The binder covered a largely helical surface of a DUF222 domain-containing protein, where hydrophobic side chains lay among acidic and basic ones. A sheet of this 71-residue minibinder rested against helices in the first half of the target, while its helix and one edge of the sheet met the target's C-terminal helix. All structures and binding outcomes described here came from computational prediction, and none was measured experimentally.

Target sequence: MNHYAIRVRDHWTQHAPERMAALEDPERFFSDLGAQIAAEVSDLAGRLEENPALSVEMRRSSGQTYLKDASRRMTARKIAEEVMMNQHLAWAGDPSLPLDQAREEWEQTRASDENLIAWAERAQDSPYPMHSTVELEDKATEWALPTEFLLGLLEAEIPREYLEANREVLAEAATIRFLREVH

Starting binder sequence: SSIIASFRSRNDNITIYKKDDLIIIILSKRDSNGKTSYYTLTYDKEEDKVYYDIKDEKILEFMIRILKAFL

Predicted starting complex, target first:
């Protein structure tokens, strides 16, 4: 059993004892999970080492190149460990609301995309331009949408059909807005 | 806290990690075969530069939109 397995097991013992008690084979479960986490950390650390920003940060440091390379690899591994452990511990340690359920609740209470349709229809019905470039950029930031997407919406013959044709862009924007709210 | 936001769906995980002057966005995507791919994008606030090695333009565009939400 590796150190990731031990950390997750200890976390379940403290924060999720009923889930712990429900396991048919706890030793195998945590051993398998620990091996999975080790593989995930290795894969993500490898991707982070290829990220030029870590290389740029290390170039600001004095010292020999092979020491800088070793420091970069240790930094990448530390970040990967924090990310993967957070993913696995958050699941175990929050008995009130998993992230999937929090997203679903947010979806039910968030501003409706109907507001975008109404906004576009009001702008199209106006005899005057309804917005400056700054106002449009502010709207884009509010909704986490590309500014060009809002321009296309304003110029669409039928704003509702424009949104229906672009559901993926709207779903991505909703995810970004959710990320802003849960941090 | 180094992790300032996270999101998990059935196949995707997104983590926003802050270290010094860096904002690091990590997207993991699980395909239909259960294989996970990792995509990373890093913003250096001191240099005002974005670093990535992402070839899929849709993924890159999405991750840049995530970054803009945290600037």

Each mutant was made from, and compared with, the best design available at that point, called the template.

## Mutant 1: Y17N

Y17N was predicted to be deleterious and was discarded. In the binder's second strand, Tyr17 had lain against target Ile79 and Glu82 and hydrogen-bonded to the latter. Asparagine kept the bond but lost the packing, suggesting that the ring was the more valuable feature.

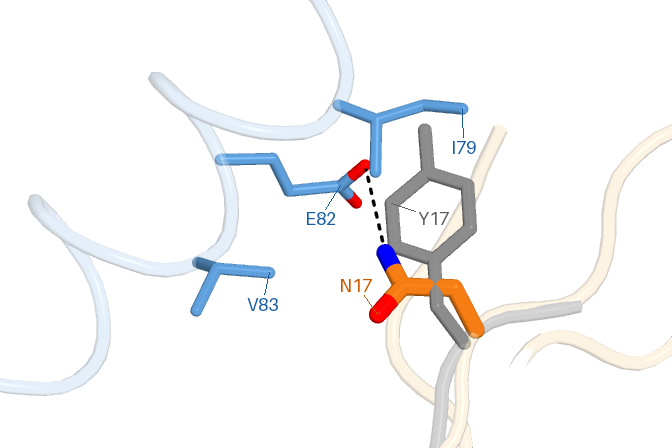
Y17N is shown with the old side chain in gray, the new one in orange, and target Ile79, Glu82 and Val83 in blue. Here and below, any dashes link polar atoms that lie close in one sampled model; only those that persist from model to model count as bonds in the text.

## Mutant 2: K19D, E46P, F62Y

Together, K19D, E46P and F62Y greatly reduced predicted binding. Binder position 19 lost a salt bridge to target Glu57 and contact with Thr75, and loop position 46 lost its bridge to target Arg60. In the binder helix, Tyr62 kept phenylalanine's partners. Reversing a charge near target Glu57 may have been costly, but was not tested alone.

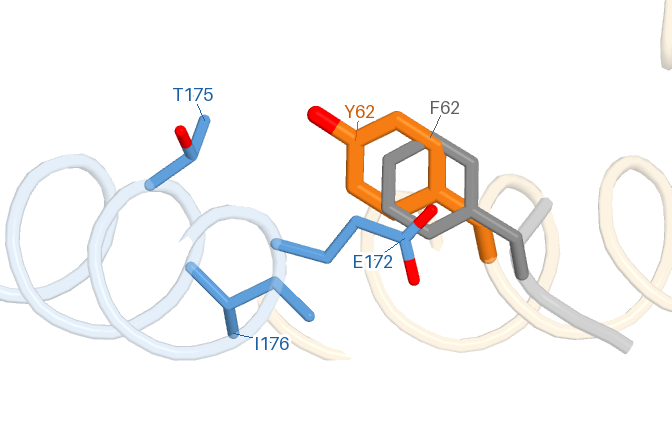
F62Y is shown with target Glu172, Thr175 and Ile176.

## Mutant 3: E46R

E46R left predicted binding unchanged, and the template was retained. The binder loop exchanged its salt bridge with target Arg60 for glancing contact with Val56 and Glu57, so that bridge appeared dispensable.

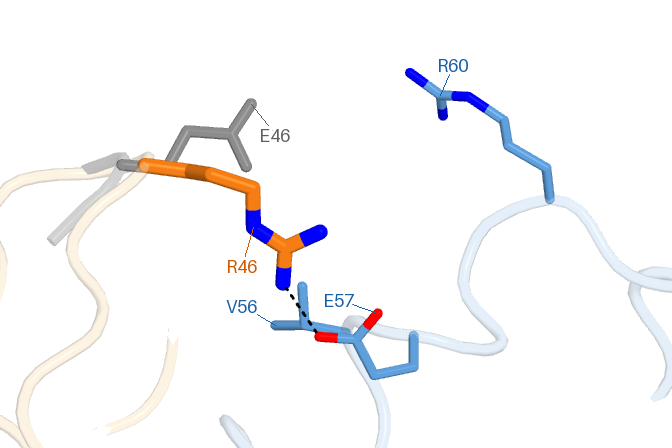
E46R is shown with target Val56, Glu57 and Arg60.

## Mutant 4: D53E

D53E was predicted to be neutral and was not kept. Binder Asp53, in a loop, had sat near the like-charged target Glu50, and the longer glutamate preserved the charge while only grazing that residue. Elsewhere, binder Arg8 lost its salt bridge to target Asp100 without evident cost.

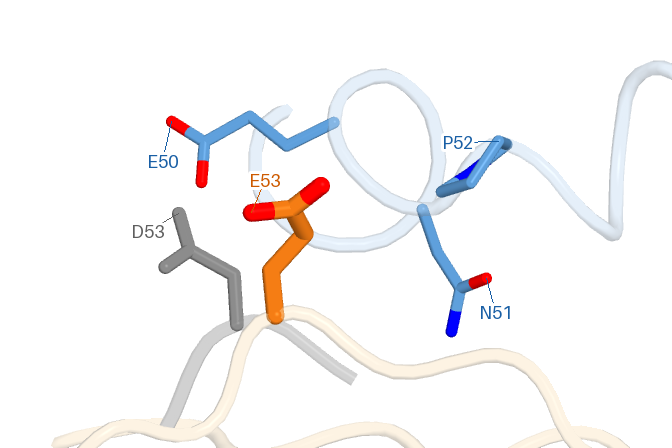
D53E is shown with target Glu50, Asn51 and Pro52.

## Mutant 5: S2R, I3T, Y38W, D44F

The mutant carrying S2R, I3T, Y38W and D44F underperformed severely in silico. In the binder's fourth strand, Tyr38 had rested on target Asp43, Leu44, Arg47 and Met84; tryptophan instead met Glu40, Met84 and Gln87, perhaps because its bulk fitted the original site poorly. Binder position 3 also lost target Asn86. A salt bridge from binder Arg2 to target Glu82 and new packing by binder Phe44 did not compensate, and no single cause was isolated.

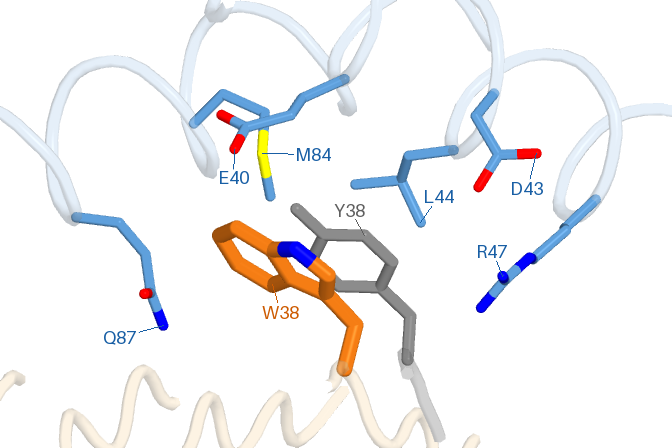
Y38W is shown with target Glu40, Asp43, Leu44, Arg47, Met84 and Gln87.

## Mutant 6: I3L, F7V, D44E, A69G

The predicted effect of I3L, F7V, D44E and A69G was negative. In the binder's first strand, the smaller Val7 kept target Phe178 and Leu179 but no longer reached Arg103 or Thr175, and binder Leu3 found no stable partner. Binder Gly69 gave up most of the contact with target Arg180. These losses may jointly have outweighed the contact that binder Glu44 gained with target Val56.

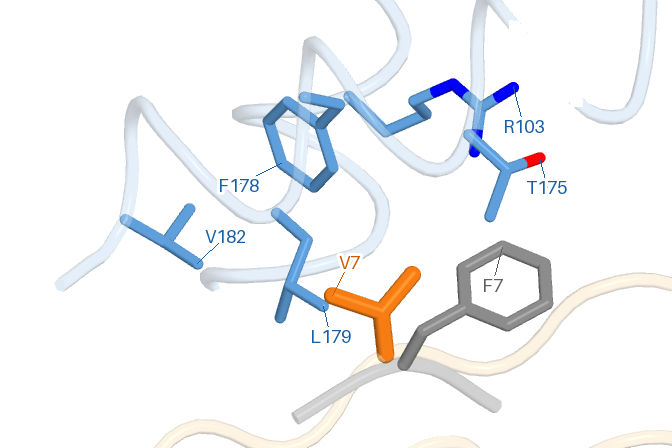
F7V is shown with target Arg103, Thr175, Phe178 and Leu179.

## Mutant 7: D44K

D44K came out level with the template in the prediction and was not adopted. Both side chains at this fourth-strand position merely brushed the target. Binder Tyr17 lost its hydrogen bond to target Glu82, again suggesting that this bond mattered little.

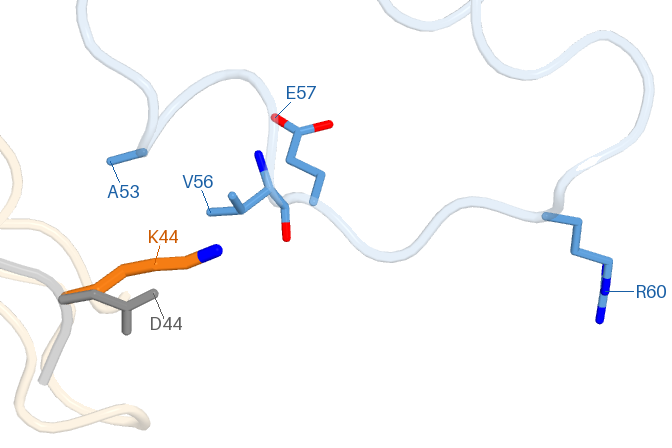
D44K is shown with target Ala53, Val56, Glu57 and Arg60.

## Mutant 8: I3N, I14A, R65M

I3N, I14A and R65M were jointly predicted to be strongly deleterious. Arg65 in the binder helix had formed a salt bridge with target Glu172 and a hydrogen bond to the backbone of Ala144, neither of which methionine reproduced. Binder positions 3 and 14 lost target Asn86 and Leu179, respectively, and the binder shifted. Arginine plausibly served as an anchor, although removing the isoleucines may also have contributed.

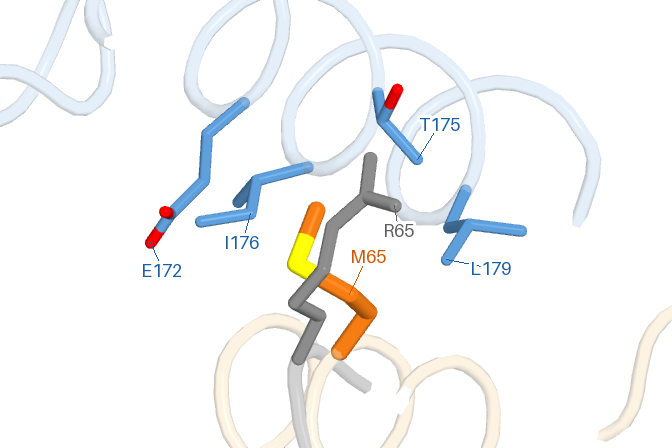
R65M is shown with target Glu172, Thr175, Ile176 and Leu179, with the old binder superimposed on the new pose.

## Mutant 9: R8V

R8V improved predicted binding, and this mutant became the template. Binder Arg8, in the first strand, had contacted target Trp91 and paired with Asp100. Valine settled against target Gln87 and Leu99, while binder Ser6 gained a hydrogen bond to target Asn86. A compact hydrophobic residue that favors strands may have seated this edge of the sheet better.

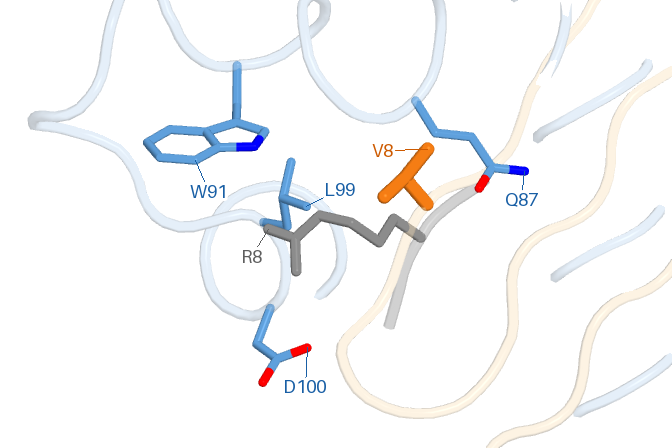
R8V is shown with target Gln87, Trp91, Leu99 and Asp100.

## Mutant 10: L41I, R65W, F70Y

With L41I, R65W and F70Y, the binder came out far behind in the prediction. Its Trp65 left arginine's partners for target Arg103, Thr175 and Phe178, and the binding pose changed. Binder Tyr70 lost target His183, while position 41 had no lasting contact in either form. The result again fitted an anchoring role for binder Arg65 without isolating it.

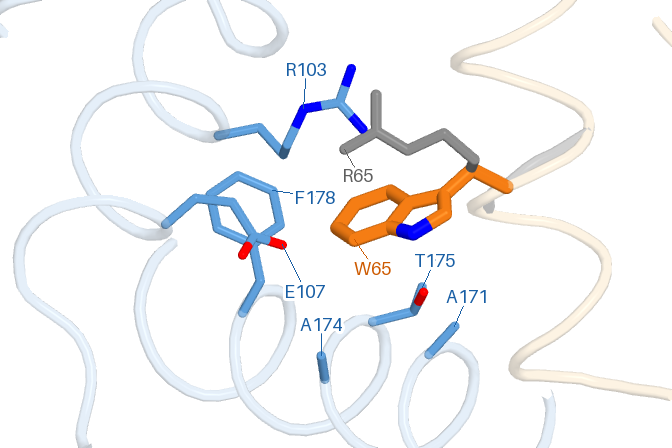
R65W is shown with target Arg103, Thr175 and Phe178, with the old binder superimposed on the new pose.

## Mutant 11: I4T, D53E, F62S

Predicted binding was reduced by I4T, D53E and F62S in combination. Binder Ser62 hydrogen-bonded to target Glu172 but gave up the ring's packing against Glu172 and Ile176, and binder Thr4 scarcely reached target His183. Since D53E had been neutral on the earlier template, lost hydrophobic contact at the other two positions was the likelier cause.

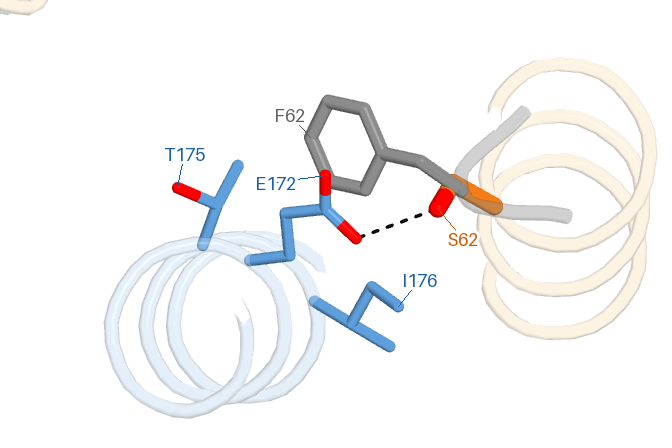
F62S is shown with target Glu172, Thr175 and Ile176.

## Mutant 12: F70V

F70V alone had a strongly negative predicted effect. Near the end of the binder helix, Phe70 had covered target Leu179 and His183. Valine retained His183 and added a backbone hydrogen bond to it, but was apparently too short to reach Leu179. New contact between binder Ile66 and that leucine did not rescue the mutant.

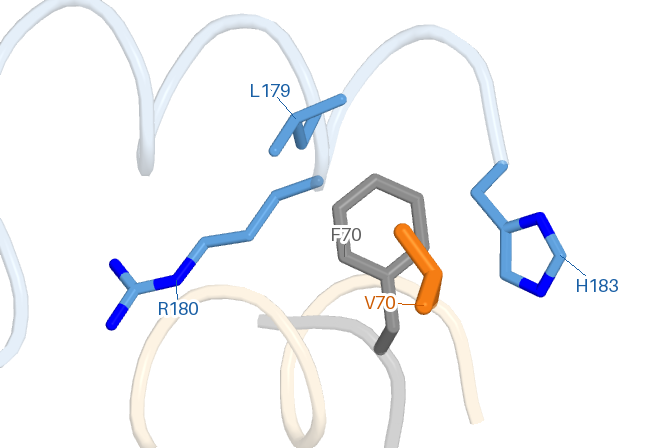
F70V is shown with target Leu179, Arg180 and His183.

## Mutant 13: R10P, N13G, Y38Q

The combination of R10P, N13G and Y38Q outperformed the template in silico and replaced it. Local contacts did not explain this: binder Gln38 lost most of tyrosine's packing, Gly13 lost a hydrogen bond to target Gln87, and binder Pro10 only skimmed target Trp91. Proline and glycine may have reshaped the turn between the first two strands, since binder Val8 and Ile16 gained contact with target Ala90 and Leu179, respectively.

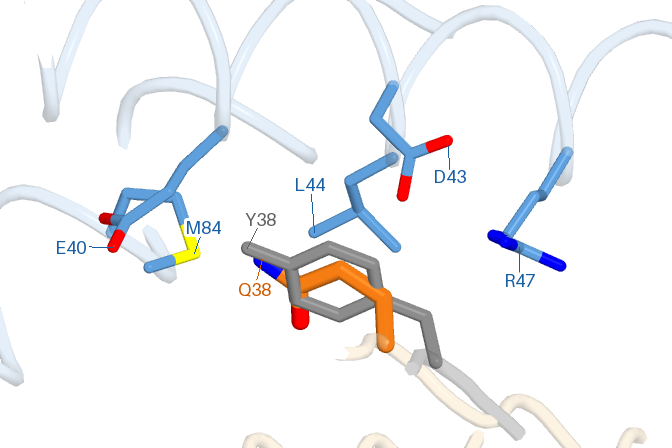
Y38Q is shown with target Glu40, Asp43, Leu44, Arg47 and Met84.

## Mutant 14: I14M, D20L, Y51R

I14M, D20L and Y51R together sharply reduced predicted binding. Binder positions 14, 20 and 51 all kept their packing partners, so direct contacts offered little explanation. Arginine may have suited the nonpolar target Pro52 and Ala53 less well than tyrosine. Elsewhere, binder Ile4, Phe7 and Ile16 lost contacts at the target's C-terminal end.

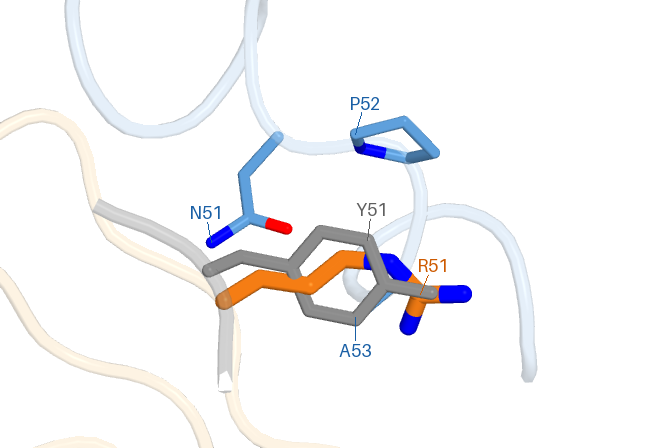
Y51R is shown with target Asn51, Pro52 and Ala53.

## Mutant 15: F7E, D12R, T40V, F70M

F7E, D12R, T40V and F70M were predicted to be beneficial as a set, and all entered the template. Binder Glu7 preserved phenylalanine's packing while adding a salt bridge to target Arg103 and a hydrogen bond to Thr175, which binder Arg12 also engaged. The long, flexible binder Met70 spanned target Leu179, Arg180 and His183, and binder Val40 stayed against target Arg47. Adding polar bonds while keeping these contacts probably helped, although individual contributions were unresolved.

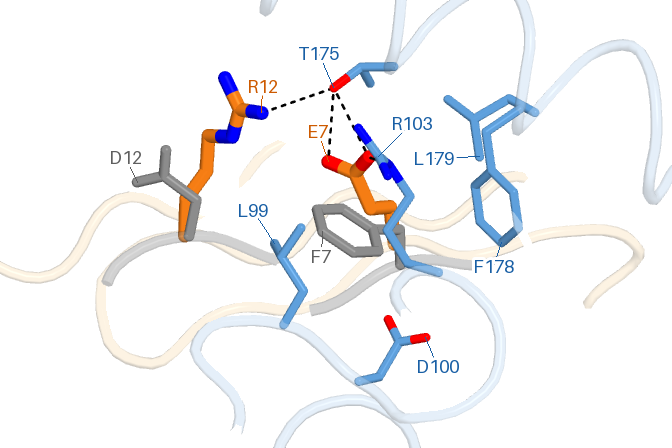
F7E and D12R are shown with target Arg103, Thr175, Phe178 and Leu179.

## Mutant 16: Q38I

Predicted binding was unchanged by Q38I, and the template was kept. Binder Gln38 had hydrogen-bonded to target Asp43 and the backbone of Glu40. Isoleucine instead packed more broadly, reaching target Leu44 and Arg47, and the two kinds of interaction seemed to balance.

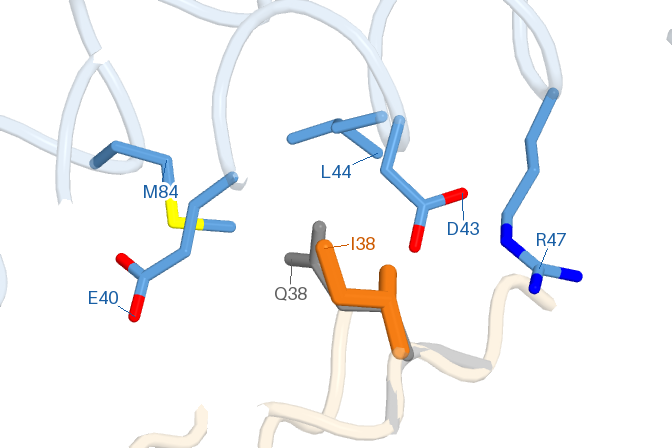
Q38I is shown with target Glu40, Asp43, Leu44, Arg47 and Met84.

## Mutant 17: V40Q

V40Q was predicted to be neutral and was not carried forward. This fourth-strand binder position traded contact with target Arg47 for a hydrogen bond to Asn51, apparently an even exchange.

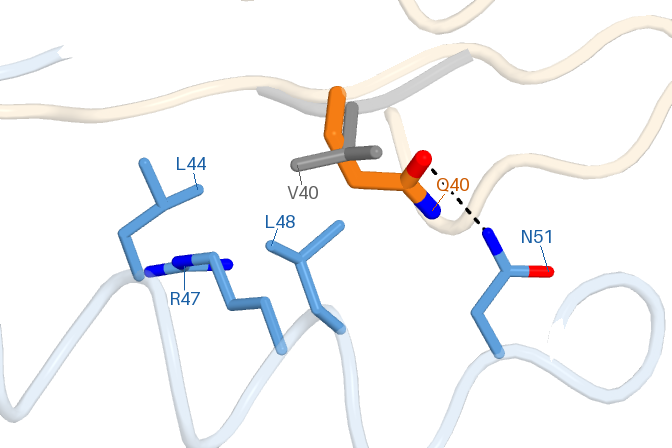
V40Q is shown with target Leu44, Arg47, Leu48 and Asn51.

## Final design and target preferences

Mutant 15 was the best design and came out far ahead of the starting binder in the prediction, with a confidently modelled interface. It carried F7E, R8V, R10P, D12R, N13G, Y38Q, T40V and F70M.

Final binder sequence: SSIIASEVSPNRGITIYKKDDLIIIILSKRDSNGKTSQYVLTYDKEEDKVYYDIKDEKILEFMIRILKAML

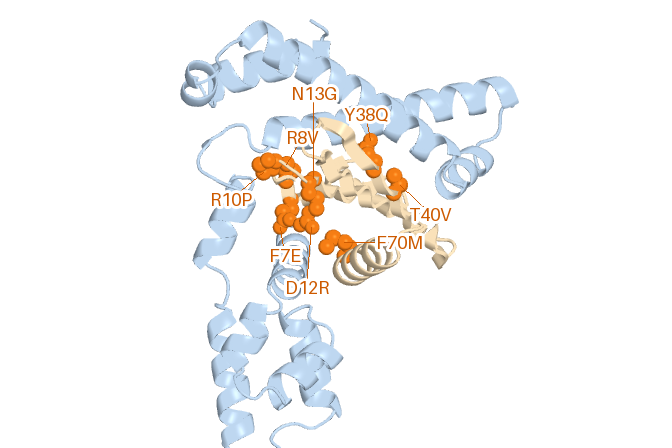
The final complex is shown with the target in pale blue, the binder in pale orange, and side chains that differ from the start as orange spheres.

Along the target's C-terminal helix, the predictions favored a long hydrophobic residue at binder position 70, either phenylalanine or methionine, able to reach target Leu179 and His183. Combined substitutions suggested, less directly, keeping binder Arg65 paired with target Glu172 and binder Phe62 against target Ile176.

In the binder sheet, the predictions favored a compact valine at position 8 and the Tyr17 ring over target Ile79. The best design also placed binder Glu7 beside target Arg103, kept binder Tyr51 on target Pro52 and Ala53, and had proline and glycine around the first turn. Binder position 38 accepted glutamine or isoleucine, position 40 accepted valine or glutamine, and positions 44 and 46 tolerated charge reversal.

The predictions argued most directly against shortening binder residue 70 to valine or 17 to asparagine. With less certainty about the individual causes, they also disfavored combinations that removed binder Arg65 or introduced Val7, Asp19, Trp38, Arg51 or Ser62 into the binder.